# Side-chain replacements in a nanobody modelled against a VOC family protein

The target was a VOC family protein from Gammaproteobacteria.

Target sequence: MVGSLGDCMASFAYVTLQVGDIPRVRDWYVEVVGLHLERETAGQIAVLRGEGGCRLCLESGPPVSEPSRVDLLFEVASVDETHARLVRRGATFWRGPTDELYGHRNAILFDPVGHKVEFFERLAET

Starting nanobody, numbered sequentially along the chain: QVQLVESGGGLAKPGGSLRLSCVATGTLDKIYRAGWYRQAPGKDRELVAEININGYTNYADSVKGRFTISRDDAKNAVYLQMSDLKSEDTAVYYCNIIDVKPSFGSTSFTSYWGQGTRVTVSS

In silico complex, binder last:
């Protein structure tokens, strides 16, 4: 029997962001990040789903006065292809494709209300 | 060290226009968010206008349609175009810039404030 041990006890299910303009932020995550709108109640909440079942929830709330200390990371097949496609569509990246010492290649931008968003891919280990 | 140099204040008549400028000296990495605040005598400081790293703007209700904030990242500058000035706009105006730079495993934010420029609107 392979893998006899158990186990992480909790599933990471949702992140919720409070935003003042749900339609604008929702459309950005659909069009730029590629998330899918799963359900929505106008003016109150939008639930977005990525590959693999993780969900990003956007709910109505006051604008954030301080910069966020939370980064949202989205794994993609190719950071270079993602970056090139999005720049062609008019996106501005704070930092273009870069190799990190911890074995990721990433590119970083900010969503419409200033949340840090990162696309990354894992580099080969050898 | 970064210092913000504000200019463009002064005396205006009701219905007039002024353009405030805020230029950072020294080295910024990238303006994450910039804004103009104002404080009238005996009043609390209030947000007038702000613009974020993506160019989205937010305005106080009292100035919507009359004031426009803009930024020029090449010059590390932020501007407030004030039109249709009213006596209620009399205040000291302060520039705020939040700089963002990379940090190991994270992001570093630093907030800078100008010393203020006075705007007086009187007939």
């Amino acid at each position: 029997m392979v893998g006899s041990l158990g186990d992480c006890m909790a599933s990471f299910a949702y992140v919720t962001l409070q935003v003042g303009d749900i339609p604008r932020v929702r459309d950005w995550y659909v069009e730029v990040v590629g998330l899918h709108l799963e359900r929505e109640t106008a003016g109150q909440i939008a639930v977005l789903r990525g590959e693999g079942g993780c969900r990003l929830c956007l709910e109505s709330g006051p604008p954030v006065s301080e910069p966020s200390r939370v980064d949202l990371l989205f794994e993609v097949a190719s950071v270079d292809e993602t970056h090139a496609r999005l720049v062609r569509r008019g996106a501005t990246f704070w930092r273009g494709p870069t190799d990190e010492l911890y074995g990721h290649r990433n590119a970083i931008l900010f969503d419409p209300v200033g949340h840090k968003v990162e696309f990354f891919e894992r580099l080969a280990e050898t | 060290q970064v210092q913000l140099v504000e200019s463009g204040g002064g005396l205006a008549k009701p219905g007039g226009s002024l353009r405030l400028s805020c230029v950072a000296t020294g080295t910024l990495d990238k303006i994450y968010r910039a804004g103009w605040y104002r404080q009238a005598p005996g009043k609390d400081r209030e947000l007038v206008a702000e613009i974020n790293i993506n160019g989205y703007t937010n305005y106080a209700d009292s100035v919507k349609g009359r004031f426009t904030i803009s930024r020029d990242d090449a010059k590390n500058a932020v501007y407030l175009q004030m039109s249709d000035l009213k006596s209620e706009d009399t205040a000291v105006y302060y520039c705020n810039i939040i700089d963002v730079k990379p940090s190991f495993g994270s992001t570093s934010f630093t907030s800078y404030w100008g010393q203020g420029t006075r705007v007086t609107v009187s007939s």

All structures and outcomes were computed rather than measured, each replacement being judged from the predicted complex.

## 1. Val100Phe

The binder's Val100, in CDR3, packed against Trp94 in a target loop. With Val100Phe, the predicted association deteriorated sharply from the baseline, the best design so far. No reliable binding mode emerged, suggesting too little room for a phenyl ring.

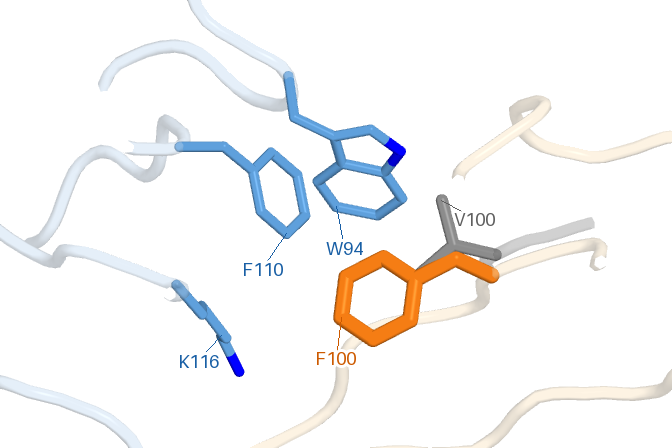
Val100Phe near target Trp94, Phe110 and Lys116, with the old side chain gray, the new one orange and target residues blue. Here and below, any dashes link polar atoms that lie close in one sampled model; the text follows the consensus of the predictions, so the two can differ.

## 2. Tyr32Phe

Tyr32 in CDR1 touched the target's Pro67, Phe110 and Gly114 and hydrogen-bonded to the Gly114 backbone. The Tyr32Phe mutant was predicted to bind far less avidly than the baseline. It could not be placed confidently, perhaps because removing the hydroxyl removed that bond.

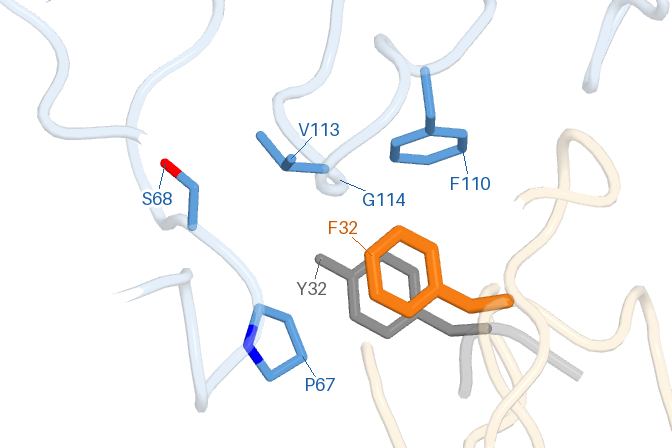
Tyr32Phe near target Pro67, Phe110 and Gly114.

## 3. Ile53Val

Ile53 in CDR2 rested on Phe110 in a target strand. Following Ile53Val, predicted affinity was neither gained nor lost, and the baseline stood. Valine still reached Phe110, so the extra carbon seemed dispensable, as did a lost hydrogen bond from the binder's Arg33 to target Val64.

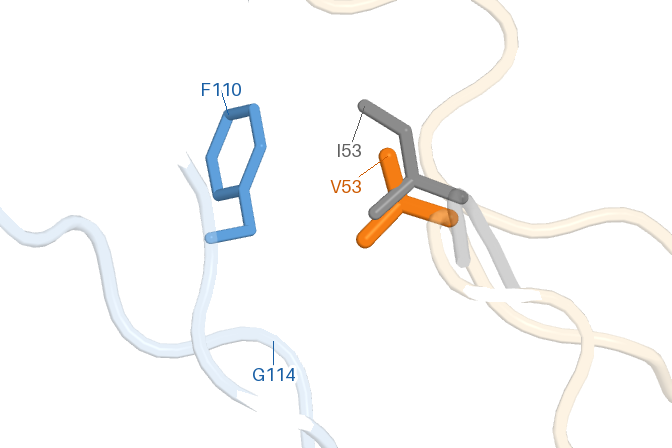
Ile53Val near target Phe110 and Gly114.

## 4. Arg33Val

Arg33 in CDR1 hydrogen-bonded to the backbone of target Val64 and Ser65 and lay against Ser65. The binder bearing Arg33Val was expected to stick about as well as the baseline, which was retained. Valine only grazed Ser65, implying that the arginine's bonds contributed little overall.

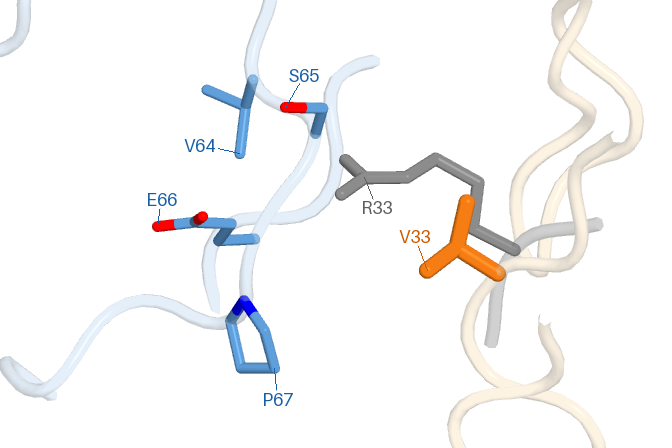
Arg33Val beside target residues Val64 to Pro67.

## 5. Val100Ser

This replacement shrank the CDR3 valine that touched target Trp94. After Val100Ser, predicted affinity was roughly at parity with the baseline, and valine stayed. Serine both touched and hydrogen-bonded to Trp94, while the binder's Lys30 bonded to the Trp94 backbone and its Phe109 reached target Phe110. Size apparently mattered more here than polarity.

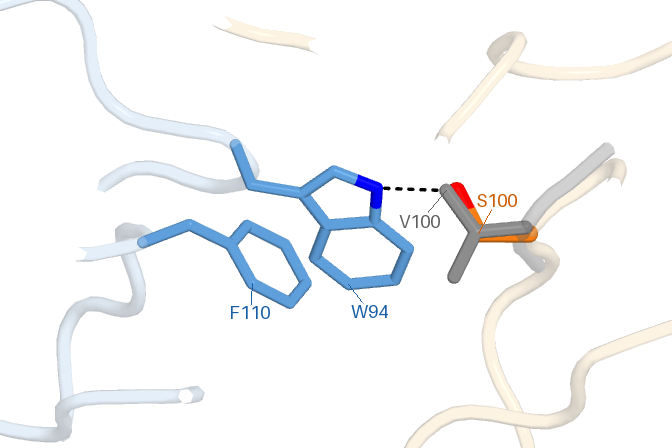
Val100Ser near target Trp94 and Phe110.

## 6. Asn52Ser

Asn52 in CDR2 hydrogen-bonded to the backbone of Pro112 in a target loop. With Asn52Ser, the modelled association weakened. The binder's placement became uncertain; serine may have been too short to make the same bond.

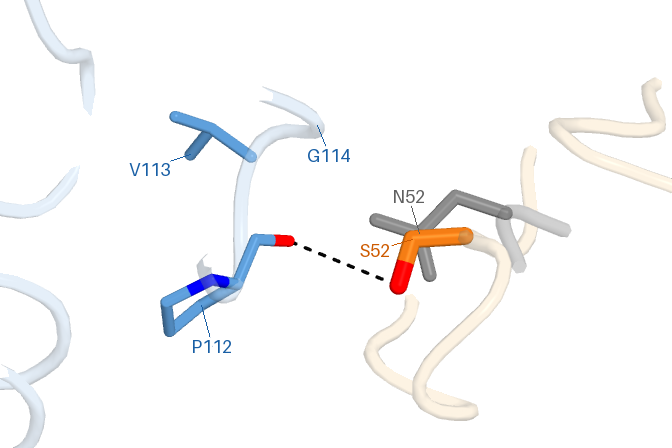
Asn52Ser near target Pro112, Val113 and Gly114.

## 7. Tyr32Trp

The CDR1 tyrosine contacting target Pro67, Phe110 and Gly114 was enlarged. The Tyr32Trp mutant was predicted to bind more avidly and became the baseline. Tryptophan kept those contacts and the Gly114 backbone bond, and extended over target Val64, Ser65 and Glu66. The indole probably offered broader packing while still supplying a hydrogen-bond donor, outweighing the loss of both backbone bonds from the binder's Arg33.

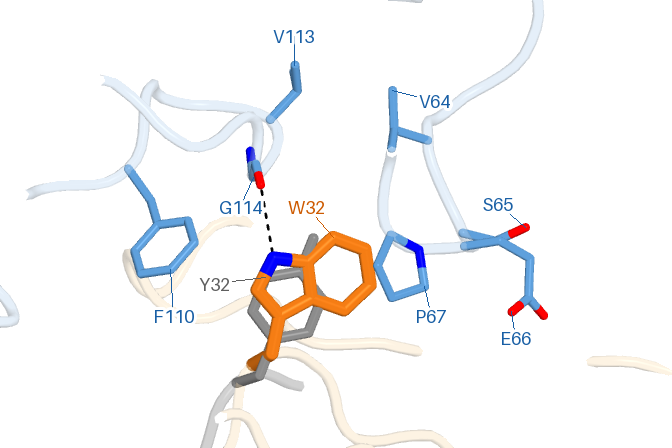
Tyr32Trp near target Val64 to Pro67, Phe110 and Gly114.

## 8. Asn52Tyr

An aromatic residue replaced the CDR2 asparagine bonded to the target's Pro112 backbone. As a result of Asn52Tyr, much predicted affinity was lost, and no dependable complex was obtained. Together with the serine result, this suggested a need for asparagine's particular reach and geometry, which neither hydroxyl-bearing residue matched.

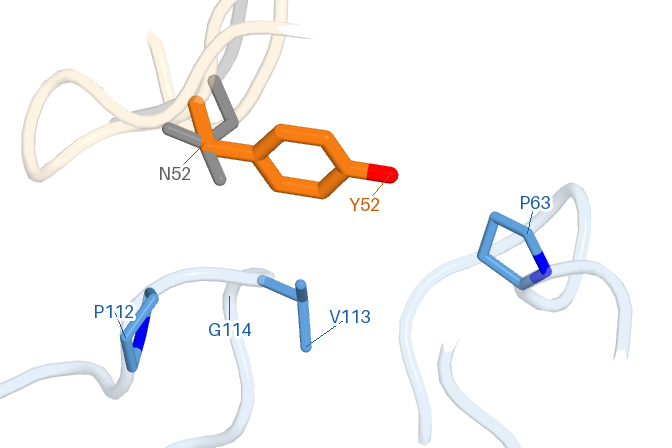
Asn52Tyr near target Pro63, Pro112 and Val113.

## 9. Asn54Leu

Asn54 in CDR2 hydrogen-bonded to the backbone of target strand residues Phe110 and Asp111. The binder bearing Asn54Leu was expected to stick far worse than the baseline. Its position was unresolved. Leucine resembles asparagine in shape but has no polar group, so the two bonds were the likely loss.

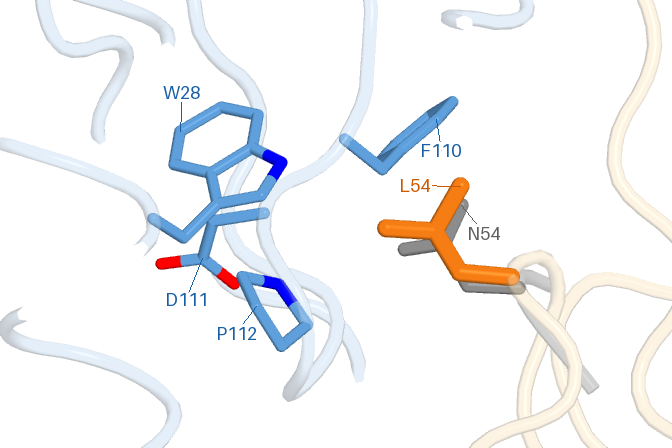
Asn54Leu near target Phe110, Asp111 and Pro112.

## 10. Asn58Met

Asn58 in CDR2 lay against Pro63 in a target loop. After Asn58Met, the binder showed a predicted loss in affinity. Methionine still touched Pro63; the binder's Arg33 regained its bond to target Ser65, while Trp32 lost contact with that residue. These mixed changes did not clearly explain the decline.

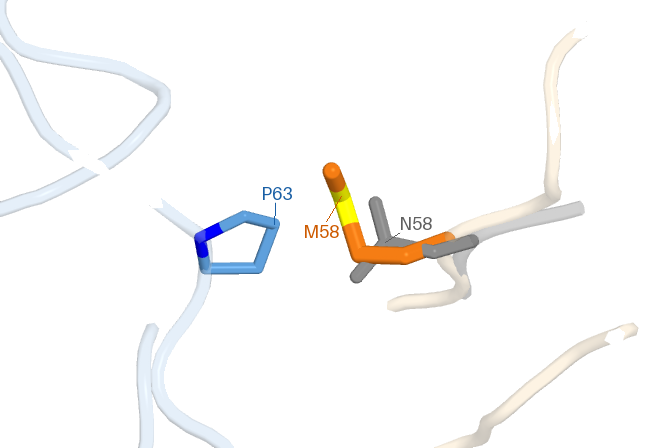
Asn58Met beside target Pro63.

## 11. Ile98Leu

Ile98 in CDR3 packed against target Pro67. With Ile98Leu, the predicted association deteriorated greatly, leaving no trustworthy arrangement of the chains. Because the residues are isomers, the likely cause was shape: isoleucine's branch near the backbone may have fitted the proline or supported CDR3.

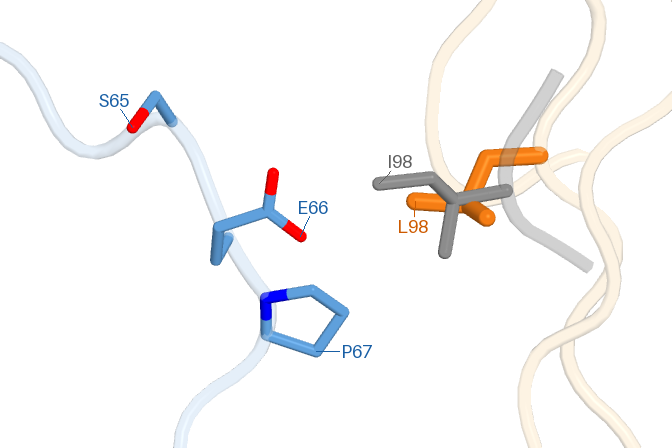
Ile98Leu near target Ser65, Glu66 and Pro67.

## 12. Asn54Phe

Phenylalanine replaced the CDR2 asparagine bonded to the backbone of target Phe110 and Asp111. The Asn54Phe mutant was predicted to bind much less avidly than the baseline and could not be positioned reliably. Like leucine, it presumably left those backbone groups without a polar partner.

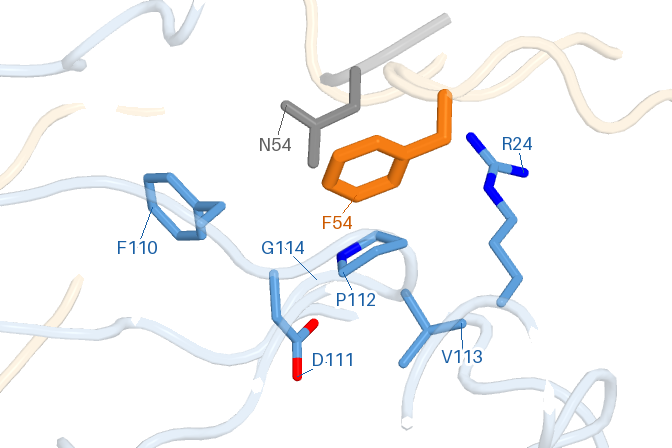
Asn54Phe near target Arg24, Phe110, Asp111 and Pro112.

## 13. Phe104Gly

Phe104 in CDR3 made no consistent contact with the target. As a result of Phe104Gly, predicted affinity was gained, and this design became the baseline. Glycine made no steady contact either, but the binder's Glu50 acquired a hydrogen bond to target Ser65. The effect was presumably indirect, perhaps through greater freedom of the CDR3 backbone.

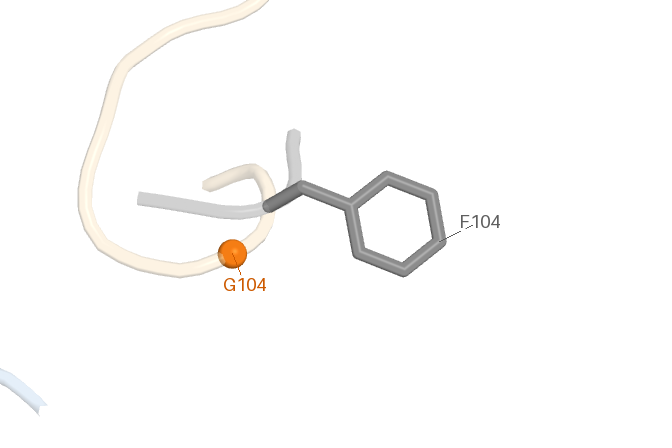
Phe104Gly, with no target residue close enough to be drawn.

## 14. Trp32Tyr

Trp32 in CDR1, which covered target Val64 to Pro67, Phe110 and Gly114, was returned to tyrosine. The binder bearing Trp32Tyr was expected to stick worse than the baseline. The Gly114 bond survived, but packing on Val64, Ser65 and Glu66 disappeared, as did the binder's Glu50 bond to Ser65 and Asn58 contact with Pro63. The smaller ring apparently held this target loop less well.

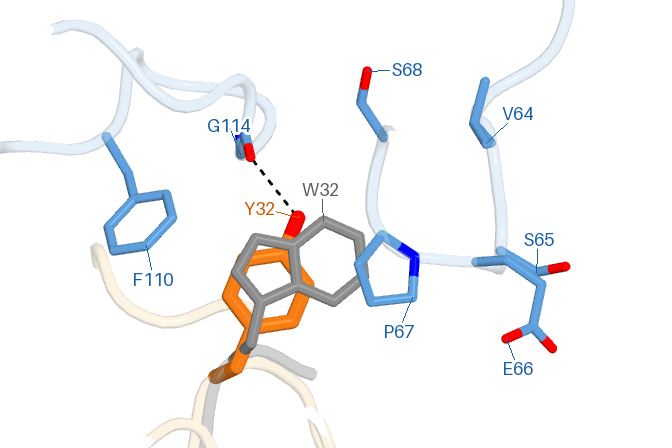
Trp32Tyr near target Val64 to Ser68, Phe110 and Gly114.

## 15. Val100Phe

In the baseline carrying Trp32 and Gly104, Val100 touched both Trp94 and Phe110 of the target. After Val100Phe, a large loss in affinity was predicted. Again no credible binding mode was found, consistent with a cramped site that the intervening changes had not opened.

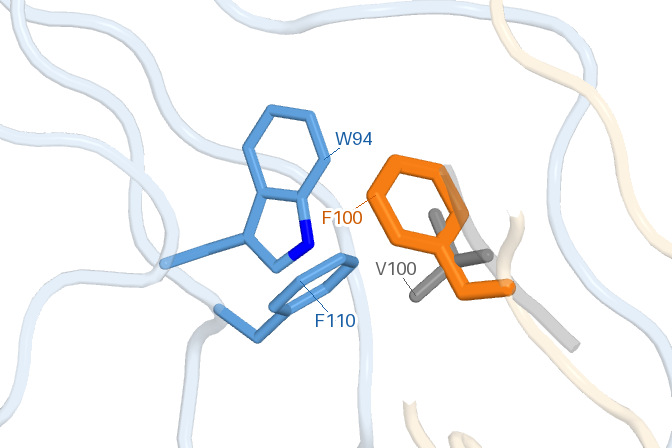
Val100Phe near target Trp94 and Phe110.

## 16. Phe109Tyr

Phe109 in CDR3 rested against target Pro67. With Phe109Tyr, the modelled association improved, and the replacement entered the baseline. Tyrosine kept the Pro67 contact, a common pairing of aromatic ring and proline. No new bond appeared, so the contacts left the gain unexplained.

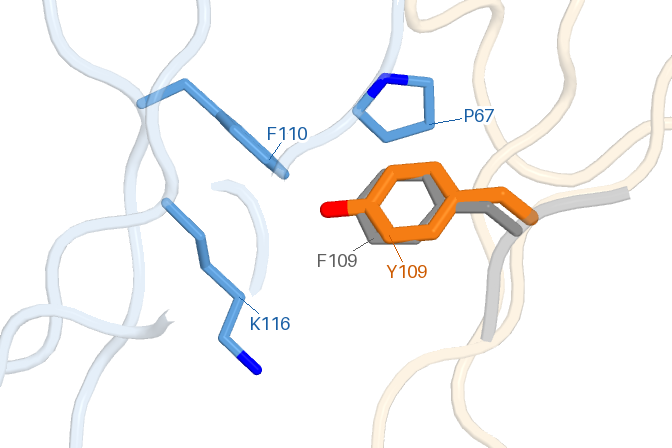
Phe109Tyr near target Pro67, Phe110 and Lys116.

## 17. Trp32Tyr

With Tyr109 present, tyrosine again replaced the CDR1 tryptophan spanning target Val64 to Pro67, Phe110 and Gly114. The Trp32Tyr mutant was predicted to bind less avidly, so tryptophan remained. Tyrosine kept the Gly114 bond but missed Val64, Ser65 and Glu66, and the binder's Asn58 left Pro63. This again pointed to the value of the indole's breadth.

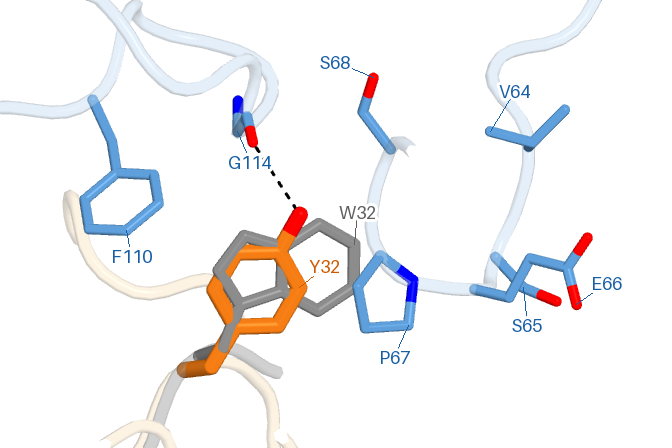
Trp32Tyr near target Val64 to Ser68, Phe110 and Gly114.

## The resulting design and the target's preferences

The best design combined Tyr32Trp, Phe104Gly and Phe109Tyr. Its interface was modelled confidently, and it was predicted to bind far better than the starting nanobody.

Final sequence: QVQLVESGGGLAKPGGSLRLSCVATGTLDKIWRAGWYRQAPGKDRELVAEININGYTNYADSVKGRFTISRDDAKNAVYLQMSDLKSEDTAVYYCNIIDVKPSGGSTSYTSYWGQGTRVTVSS

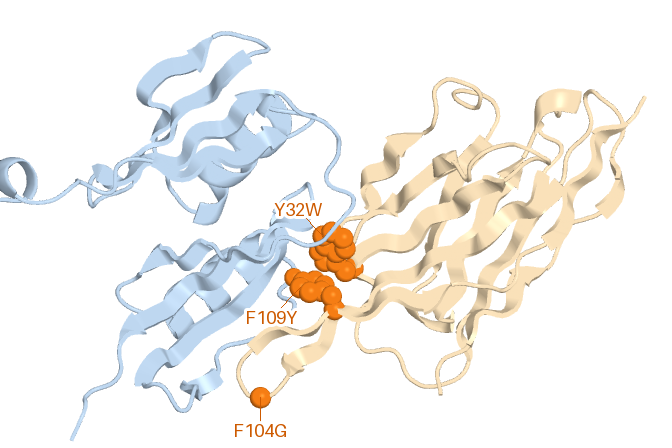
The final complex, with the target pale blue, the binder pale orange and side chains differing from the start as orange spheres.

The predictions favored a broad aromatic residue with a hydrogen-bond donor at binder position 32, ideally tryptophan, bridging the target's Val64 to Pro67 loop, Phe110 and Gly114. They favored asparagines at 52 and 54 to bond with the target backbone from Phe110 to Pro112. Target Pro67 was best met by isoleucine at 98 and tyrosine at 109, and Trp94 by a small residue, valine or serine, at 100. Glycine was preferred to phenylalanine at 104, away from the contact surface, while positions 33 and 53 tolerated valine.

The binder's Tyr56, against target Arg24 and Pro112, and its Asp29, Lys30, Pro102 and Thr107, around Trp94, also contributed contacts but were not varied. The predictions argued against phenylalanine at 32 or 100, serine or tyrosine at 52, hydrophobic residues at 54, methionine at 58 and leucine at 98.